# Mutating a nanobody against Gimesia MoeB

The target is the molybdopterin biosynthesis protein MoeB from Gimesia, possibly a single domain of it.

Target sequence: MQTISTTELRGKMQRNEKGILVNTLTQDEFEKAHIPNSLNIPEQQDDFVSQVEQAAGSKELPVIVYCASQECGSSEQAAQKLEQAGFSNVYDYEGGANSWSEAGEQLVAGA

Starting nanobody, numbered sequentially along the chain: QVQLQESGGGLVQAGGSLRLSCAASGNIDIFYVFGWYRQAPGKEREFVAAITYSGYKTYADSVKGRFTISRDNAKNTVYLQMNSLKPEDTAVYYCASLLALYWGQGTQVTVSS

Predicted starting complex, target first:
Amino acid sequence: MQTISTTELRGKMQRNEKGILVNTLTQDEFEKAHIPNSLNIPEQQDDFVSQVEQAAGSKELPVIVYCASQECGSSEQAAQKLEQAGFSNVYDYEGGANSWSEAGEQLVAGA
Amino acid sequence: QVQLQESGGGLVQAGGSLRLSCAASGNIDIFYVFGWYRQAPGKEREFVAAITYSGYKTYADSVKGRFTISRDNAKNTVYLQMNSLKPEDTAVYYCASLLALYWGQGTQVTVSS
């Protein structure tokens, strides 16, 4: 499993690298705060893997998963599920939304 | 870099419709995810809808059944069809692109009762 730091995530965004950013929390938590243009696909859903594959369009597109903080375990579980399903470019942003905000980046809400 | 330009906002009566467009320009491939967000006076910017390159769509609960996001990949353009508009939909609507975190300048939507 590959992990990614805030600096590395910011670098990928600055280089406009292809990929999707997946928030693995419940819809309620996603709506309170999330990284802009991340997709909410809760890890605990039975169809989590198939929904990520539909969103990415392939198993080769980079997928970055995150949740609320380093103490939140759902993104690590999500990364493991995706790798076991044959995704070839999976990253766990283990610092999550909290690290993103602490680094001075913007979070947004959903109504 | 990438520039995003929203258009299609305006004044509309409650129950009416508007179609917003977000045209992307620049020299990068930003098509994996586009999103629409909105910000009403005195509120934080909030999620409205997102669409991936593959056509996977997500919506905020407050707009499900009324708004439709779509994209034309050949034109680098994303659309938000807004039907059954309500006064609480009044906001500046922004489009954004994933991984590069680009935002447009916004387009005002005003829904009168």

All structures and binding effects here are computed predictions, not measurements.

## Candidate 1

The mutations are Y56→H in CDR2 and A100→L in CDR3. The binder's Y56 hydrogen bonds to target Q51 and rests against Q54 and A55, while A100 has no steady contact. This candidate is predicted to bind more weakly and is dropped. It has no reliable docked position, and either mutation could be responsible.

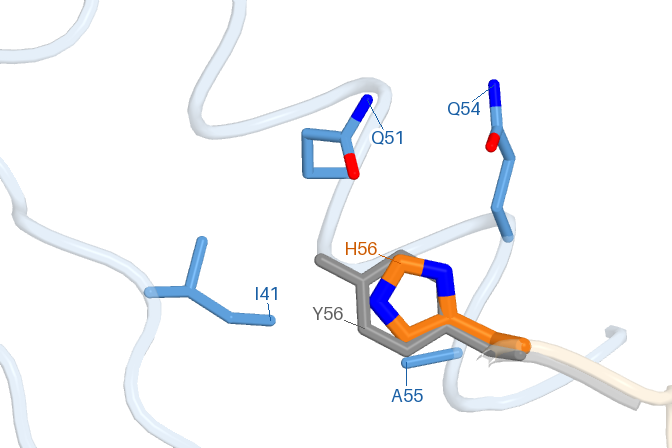
Y56→H near target I41, Q51, Q54 and A55, with the old side chain gray, the new one orange and target residues blue. Each close-up shows one of several predicted models, with close polar atoms joined by dashes; the text goes by what most predictions agree on, which may be fewer bonds.

## Candidate 2

F34→I in CDR1 joins L99→W and L101→I in CDR3. F34 only grazes target N37, and both leucines touch target M13. Predicted binding is about the same, so the starting design remains the current lead. I34 and I101 keep the old contacts, while W99 adds target L21, I64 and a hydrogen bond to the E17 backbone. Those extra contacts bring no net gain.

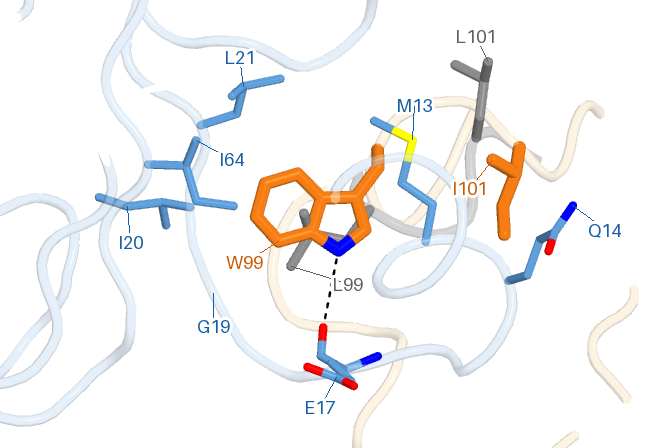
L99→W and L101→I, with target residues including M13, E17, L21 and I64.

## Candidate 3

Y56→S removes the ring lying against target Q51, Q54 and A55. The variant is predicted to bind much more weakly, and the model cannot place it with confidence. Serine keeps a hydroxyl, but is probably too short to reach Q51 or cover that helix surface.

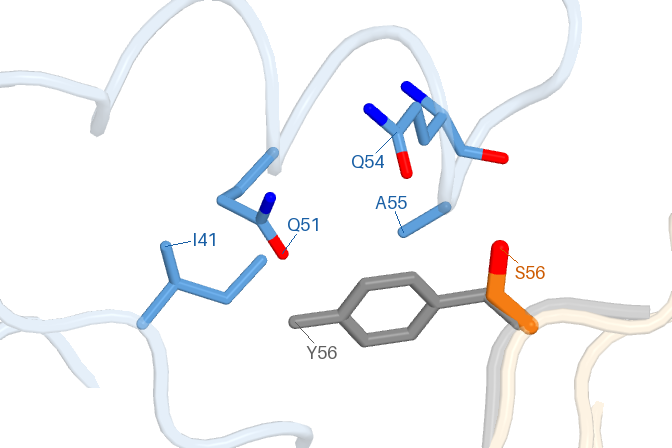
Y56→S laid onto the earlier design's pose, near target Q51, Q54 and A55.

## Candidate 4

Y32→R replaces a CDR1 tyrosine that leans on target K18 and L61. The prediction is weaker binding, with no dependable pose. A positive charge beside the target's lysine may be unwelcome.

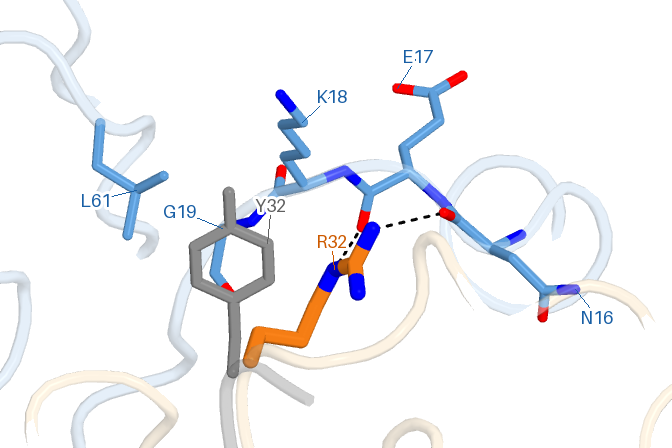
Y32→R among target N16, E17, K18, G19 and L61.

## Candidate 5

Y56→V is paired with L99→D, changing the residues that meet the target's Q51 helix and M13, respectively. Together they are predicted to bind much more weakly. The docking is uncertain; losing the ring and putting a charge beside methionine are both plausible costs.

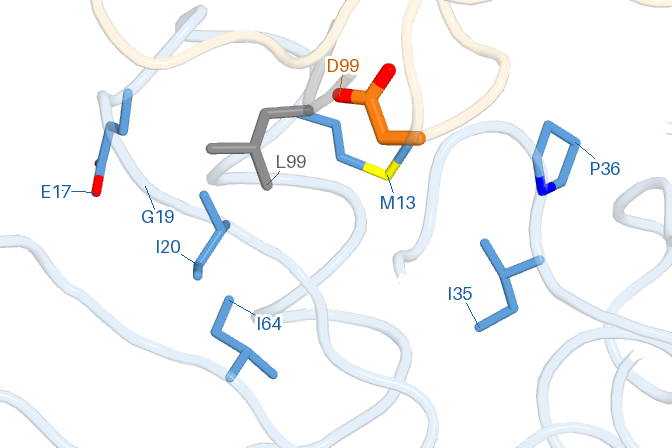
L99→D laid onto the earlier design's pose, near target M13, I20, I35 and I64.

## Candidate 6

Y32→L puts an aliphatic side chain where tyrosine touches target K18 and L61. It is predicted to bind more weakly, so the starting design still leads. No convincing pose emerges to explain this, though a purely greasy side chain may suit this partly polar loop poorly.

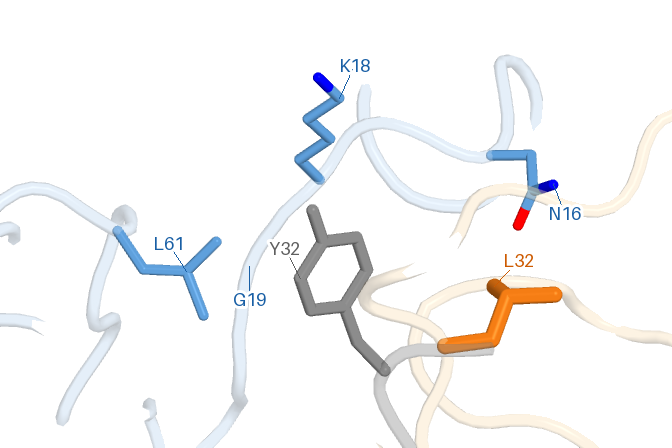
Y32→L beside target N16, K18, G19 and L61.

## Candidate 7

A100→G removes a CDR3 methyl group that has no consistent target contact. This design is predicted to bind much more tightly and becomes the current lead.

G100 only brushes target P36, N37 and Q106. Elsewhere, binder Y56 gains target I41 and binder V33 loses I20. Since glycine adds so little contact, the likely benefit is room or backbone freedom that lets CDR3 settle against the target's P36–N37 loop.

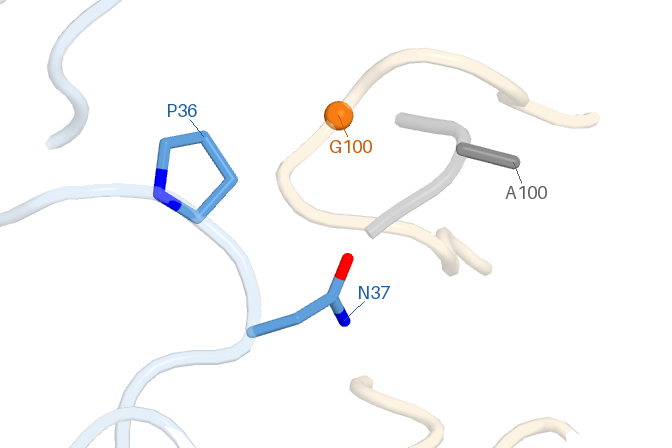
A100→G beside target P36 and N37, with the old binder laid onto the new pose.

## Candidate 8

T58→L in CDR2 comes with L98→D and L99→P in CDR3. In the current lead, T58 skims target L39, L98 touches N16, and L99 nestles among L9, M13, L21, I35, N37 and W100. The trio is predicted to bind much more weakly.

L58 reaches target L39 and N40, but D98 makes only faint contacts and P99 retains just M13. Proline constrains the backbone and lacks an amide hydrogen, which could disturb CDR3, although its effect is not isolated.

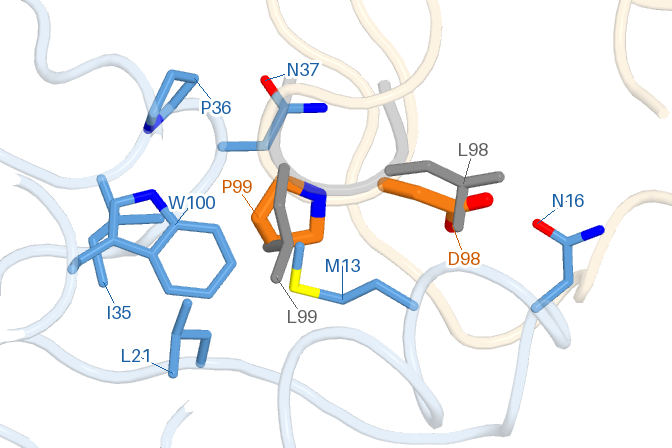
L99→P and L98→D, with target residues including M13, N16, I35 and N37.

## Candidate 9

Y56→V is now tested alone, where tyrosine touches target I41, Q54 and A55 and hydrogen bonds to Q51. Much weaker binding is predicted, without a trustworthy pose. Neither valine's hydrophobicity nor serine's hydroxyl seems to substitute for tyrosine's combination of reach, flat ring and polar tip.

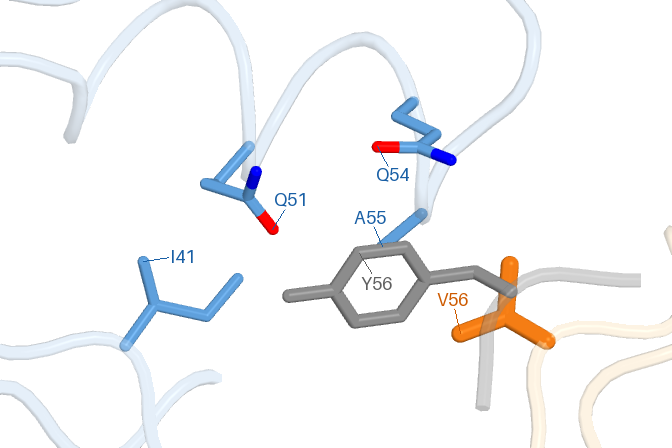
Y56→V facing target I41, Q51, Q54 and A55.

## Candidate 10

Y32→N and L99→A shrink the residue on target K18 and L61 and the one in the hydrophobic patch around M13. The pair is predicted to bind more tightly and takes over as the current lead.

N32 touches target K18 and hydrogen bonds to the G19 backbone. A99 keeps M13, and its backbone hydrogen bonds to N37. Binder Y37 gains target P36 but loses its bond to H34. Closer backbone fit may outweigh the lost leucine contacts, though the credit cannot be divided.

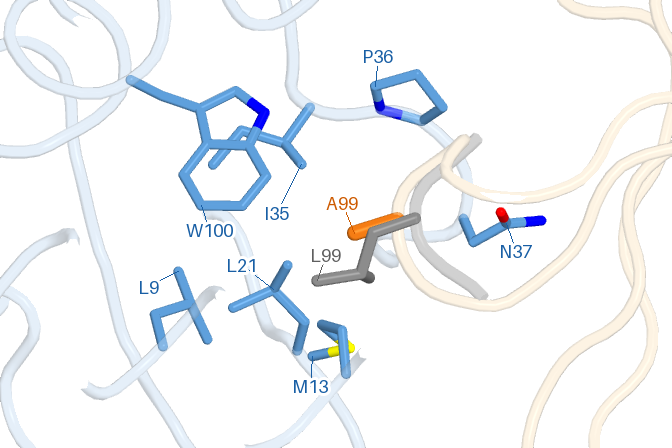
L99→A, with target residues including M13, L21, N37 and W100.

## Candidate 11

This one combines N27→R in CDR1 with T52→I and Y59→H in CDR2. N27 has no stable contact and Y59 grazes target A111, whereas T52 touches L39 and hydrogen bonds to the A55 backbone. It is predicted to bind much more weakly and cannot be docked reliably. Isoleucine lacks threonine's hydroxyl, which is one possible cause among the mutations.

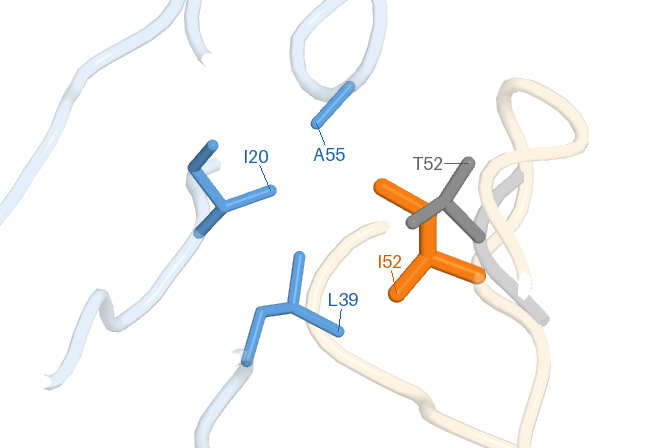
T52→I near target I20, L39 and A55.

## Candidate 12

G35→A adds a methyl at a CDR1 position in marginal contact with target N37. Predicted binding is essentially unchanged, and the current lead stays. A35 remains peripheral. Binder V33 gains a backbone hydrogen bond to N37 while L98 loses one, so the shifts may cancel.

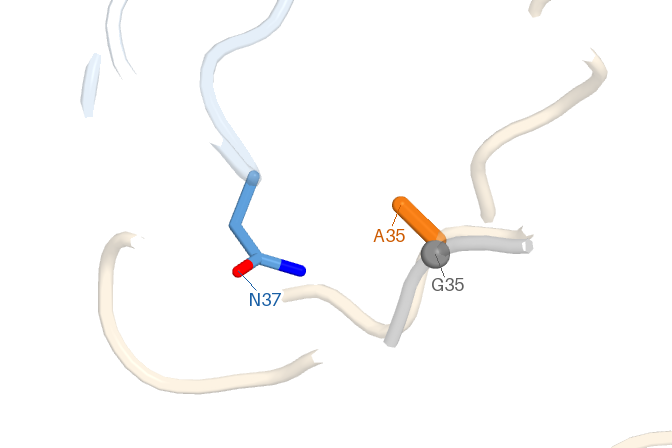
G35→A next to target N37.

## Candidate 13

G100→F places a large ring where the current lead's glycine makes a backbone hydrogen bond to target N37. The variant is predicted to bind much more weakly, with no credible pose. Together with the gain from removing alanine's methyl, this suggests there is little room for a side chain here.

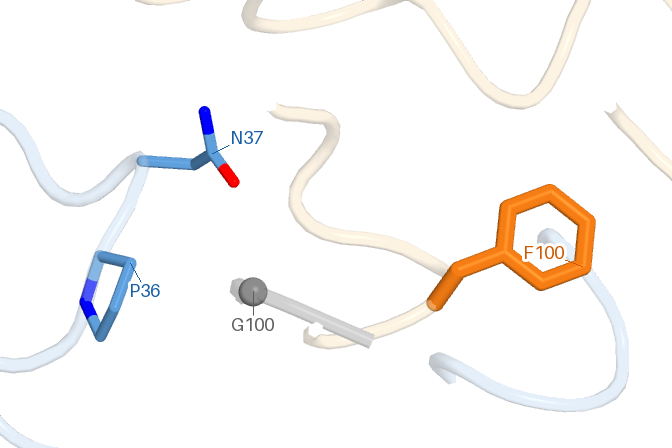
G100→F laid onto the earlier design's pose, beside target P36 and N37.

## Candidate 14

D29→Q and I30→G in CDR1 accompany L98→S in CDR3. D29 has no steady partner, I30 grazes target N16, and L98 touches M13 and N16 while its backbone bonds to N37. The combination is predicted to bind more tightly, making it the current lead.

S98 keeps M13 and the N37 bond and adds a hydrogen bond to N16. Q29 and G30 lightly contact the target's N16–K18 stretch, binder Y102 bonds to the Q14 backbone, and N32 loses its G19 bond. Serine plausibly suits N16's amide, but the CDR1 mutations may contribute too.

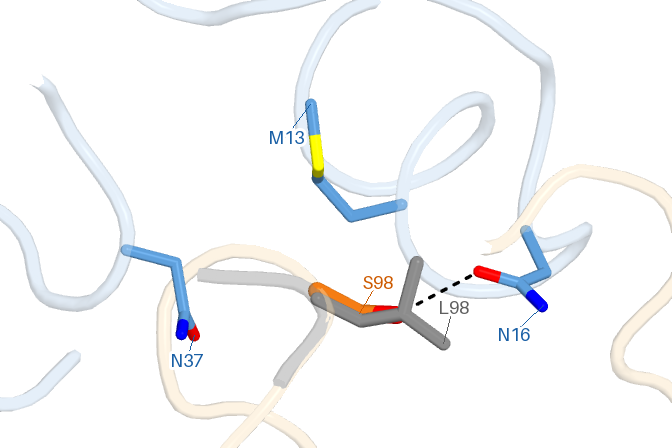
L98→S among target M13, N16 and N37.

## Candidate 15

The mutations are F31→H and F34→P in CDR1, plus S54→D in CDR2. The phenylalanines skim target N16 and N37, respectively, and binder S54 hydrogen bonds to the backbone of target Q54 and A55. Predicted binding is much weaker, and the pose is unresolved. Aspartate cannot normally donate a hydrogen bond to backbone carbonyls, and proline could distort the binder's strand, so there is more than one suspect.

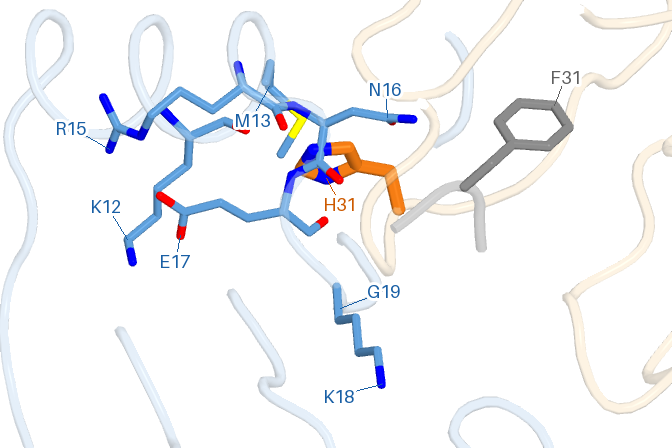
F31→H laid onto the earlier design's pose, near target K12, M13 and R15 through G19.

## Candidate 16

T52→A trims the threonine that touches target L39 and A55 and bonds to the A55 backbone. On its own, this mutation is predicted to bind much more weakly.

A52 hardly reaches either residue. The binder's S98 and A99 also lose their backbone bonds to target N37, despite new contacts from F31 and Y56. Threonine's hydroxyl and methyl probably help position the whole binder.

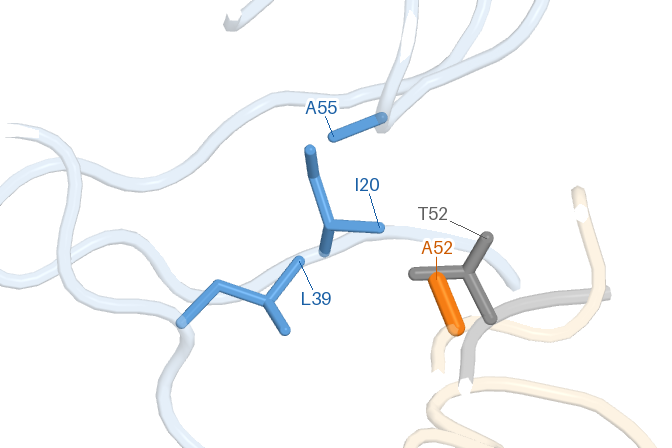
T52→A with target I20, L39 and A55.

## Candidate 17

F31→I swaps a ring that only brushes target N16 for a branched side chain. The result is predicted to bind more tightly and becomes the current lead. I31 sits firmly against N16, binder N32 gains target I20, and F47 gains G110, although S98 loses M13. The more compact residue may let CDR1 fit closer.

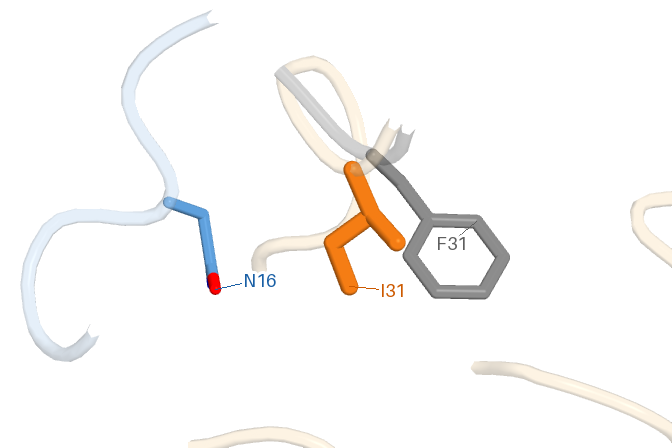
F31→I beside target N16.

## Candidate 18

N32→S shortens the residue now resting on target I20. Binding is predicted to be about the same, so the current lead is kept. S32 instead touches target G19 and hydrogen bonds to its backbone, while binder S98 regains M13. Either small polar residue appears acceptable.

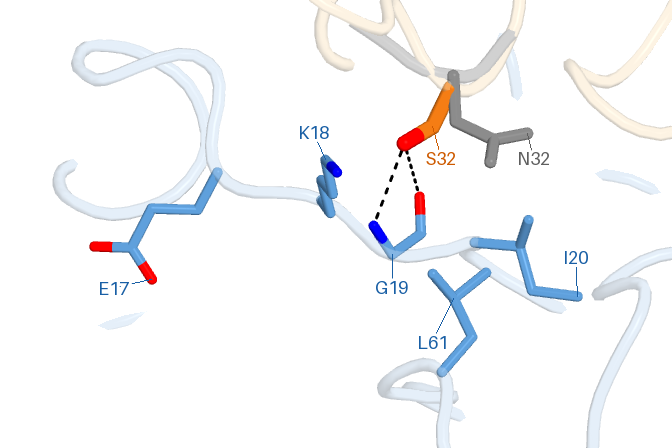
N32→S near target K18, G19, I20 and L61.

## What this target wants

The best design is candidate 17, carrying D29→Q, I30→G, F31→I, Y32→N, L98→S, L99→A and A100→G. It is predicted to bind much more tightly than the start, with a confidently modelled interface.

Final sequence: QVQLQESGGGLVQAGGSLRLSCAASGNIQGINVFGWYRQAPGKEREFVAAITYSGYKTYADSVKGRFTISRDNAKNTVYLQMNSLKPEDTAVYYCASSAGLYWGQGTQVTVSS

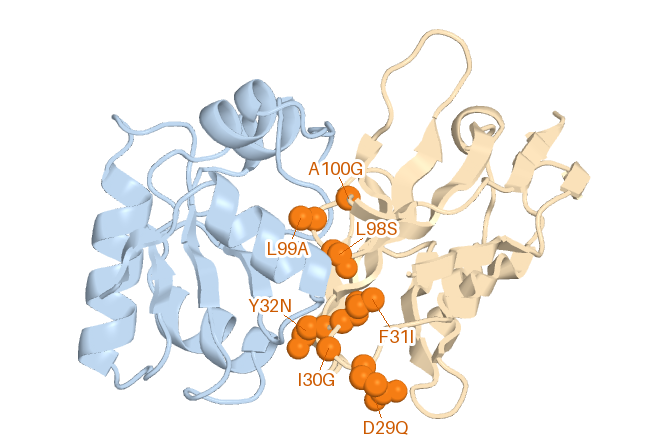
The final complex, with the target pale blue, the binder pale orange and side chains that differ from the start as orange spheres.

The predictions favor a compact CDR3 whose backbone, from A96 through G100, hydrogen bonds to target N37. Glycine at binder position 100 has the clearest support. S98 and A99 suit target N16 and M13, though each arrived with other mutations. In CDR1, they favor isoleucine at 31 against N16 and a small polar residue at 32.

In CDR2, the models favor keeping T52 against target L39 and A55, and Y56 against Q51, Q54 and A55. S54 also bonds to that helix's backbone, but is never tested alone. The unmutated framework adds to the interface: Y37 and W103 cover target P36 and V108, while R45, F47 and D61 make backbone bonds to the target's A109–A111 tail.

The predictions argue against bulk at binder position 100, smaller residues at 52 or 56, and arginine or leucine at 32. Prolines at 34 or 99 and aspartates at 54, 98 or 99 are also suspect, but appear only in combinations.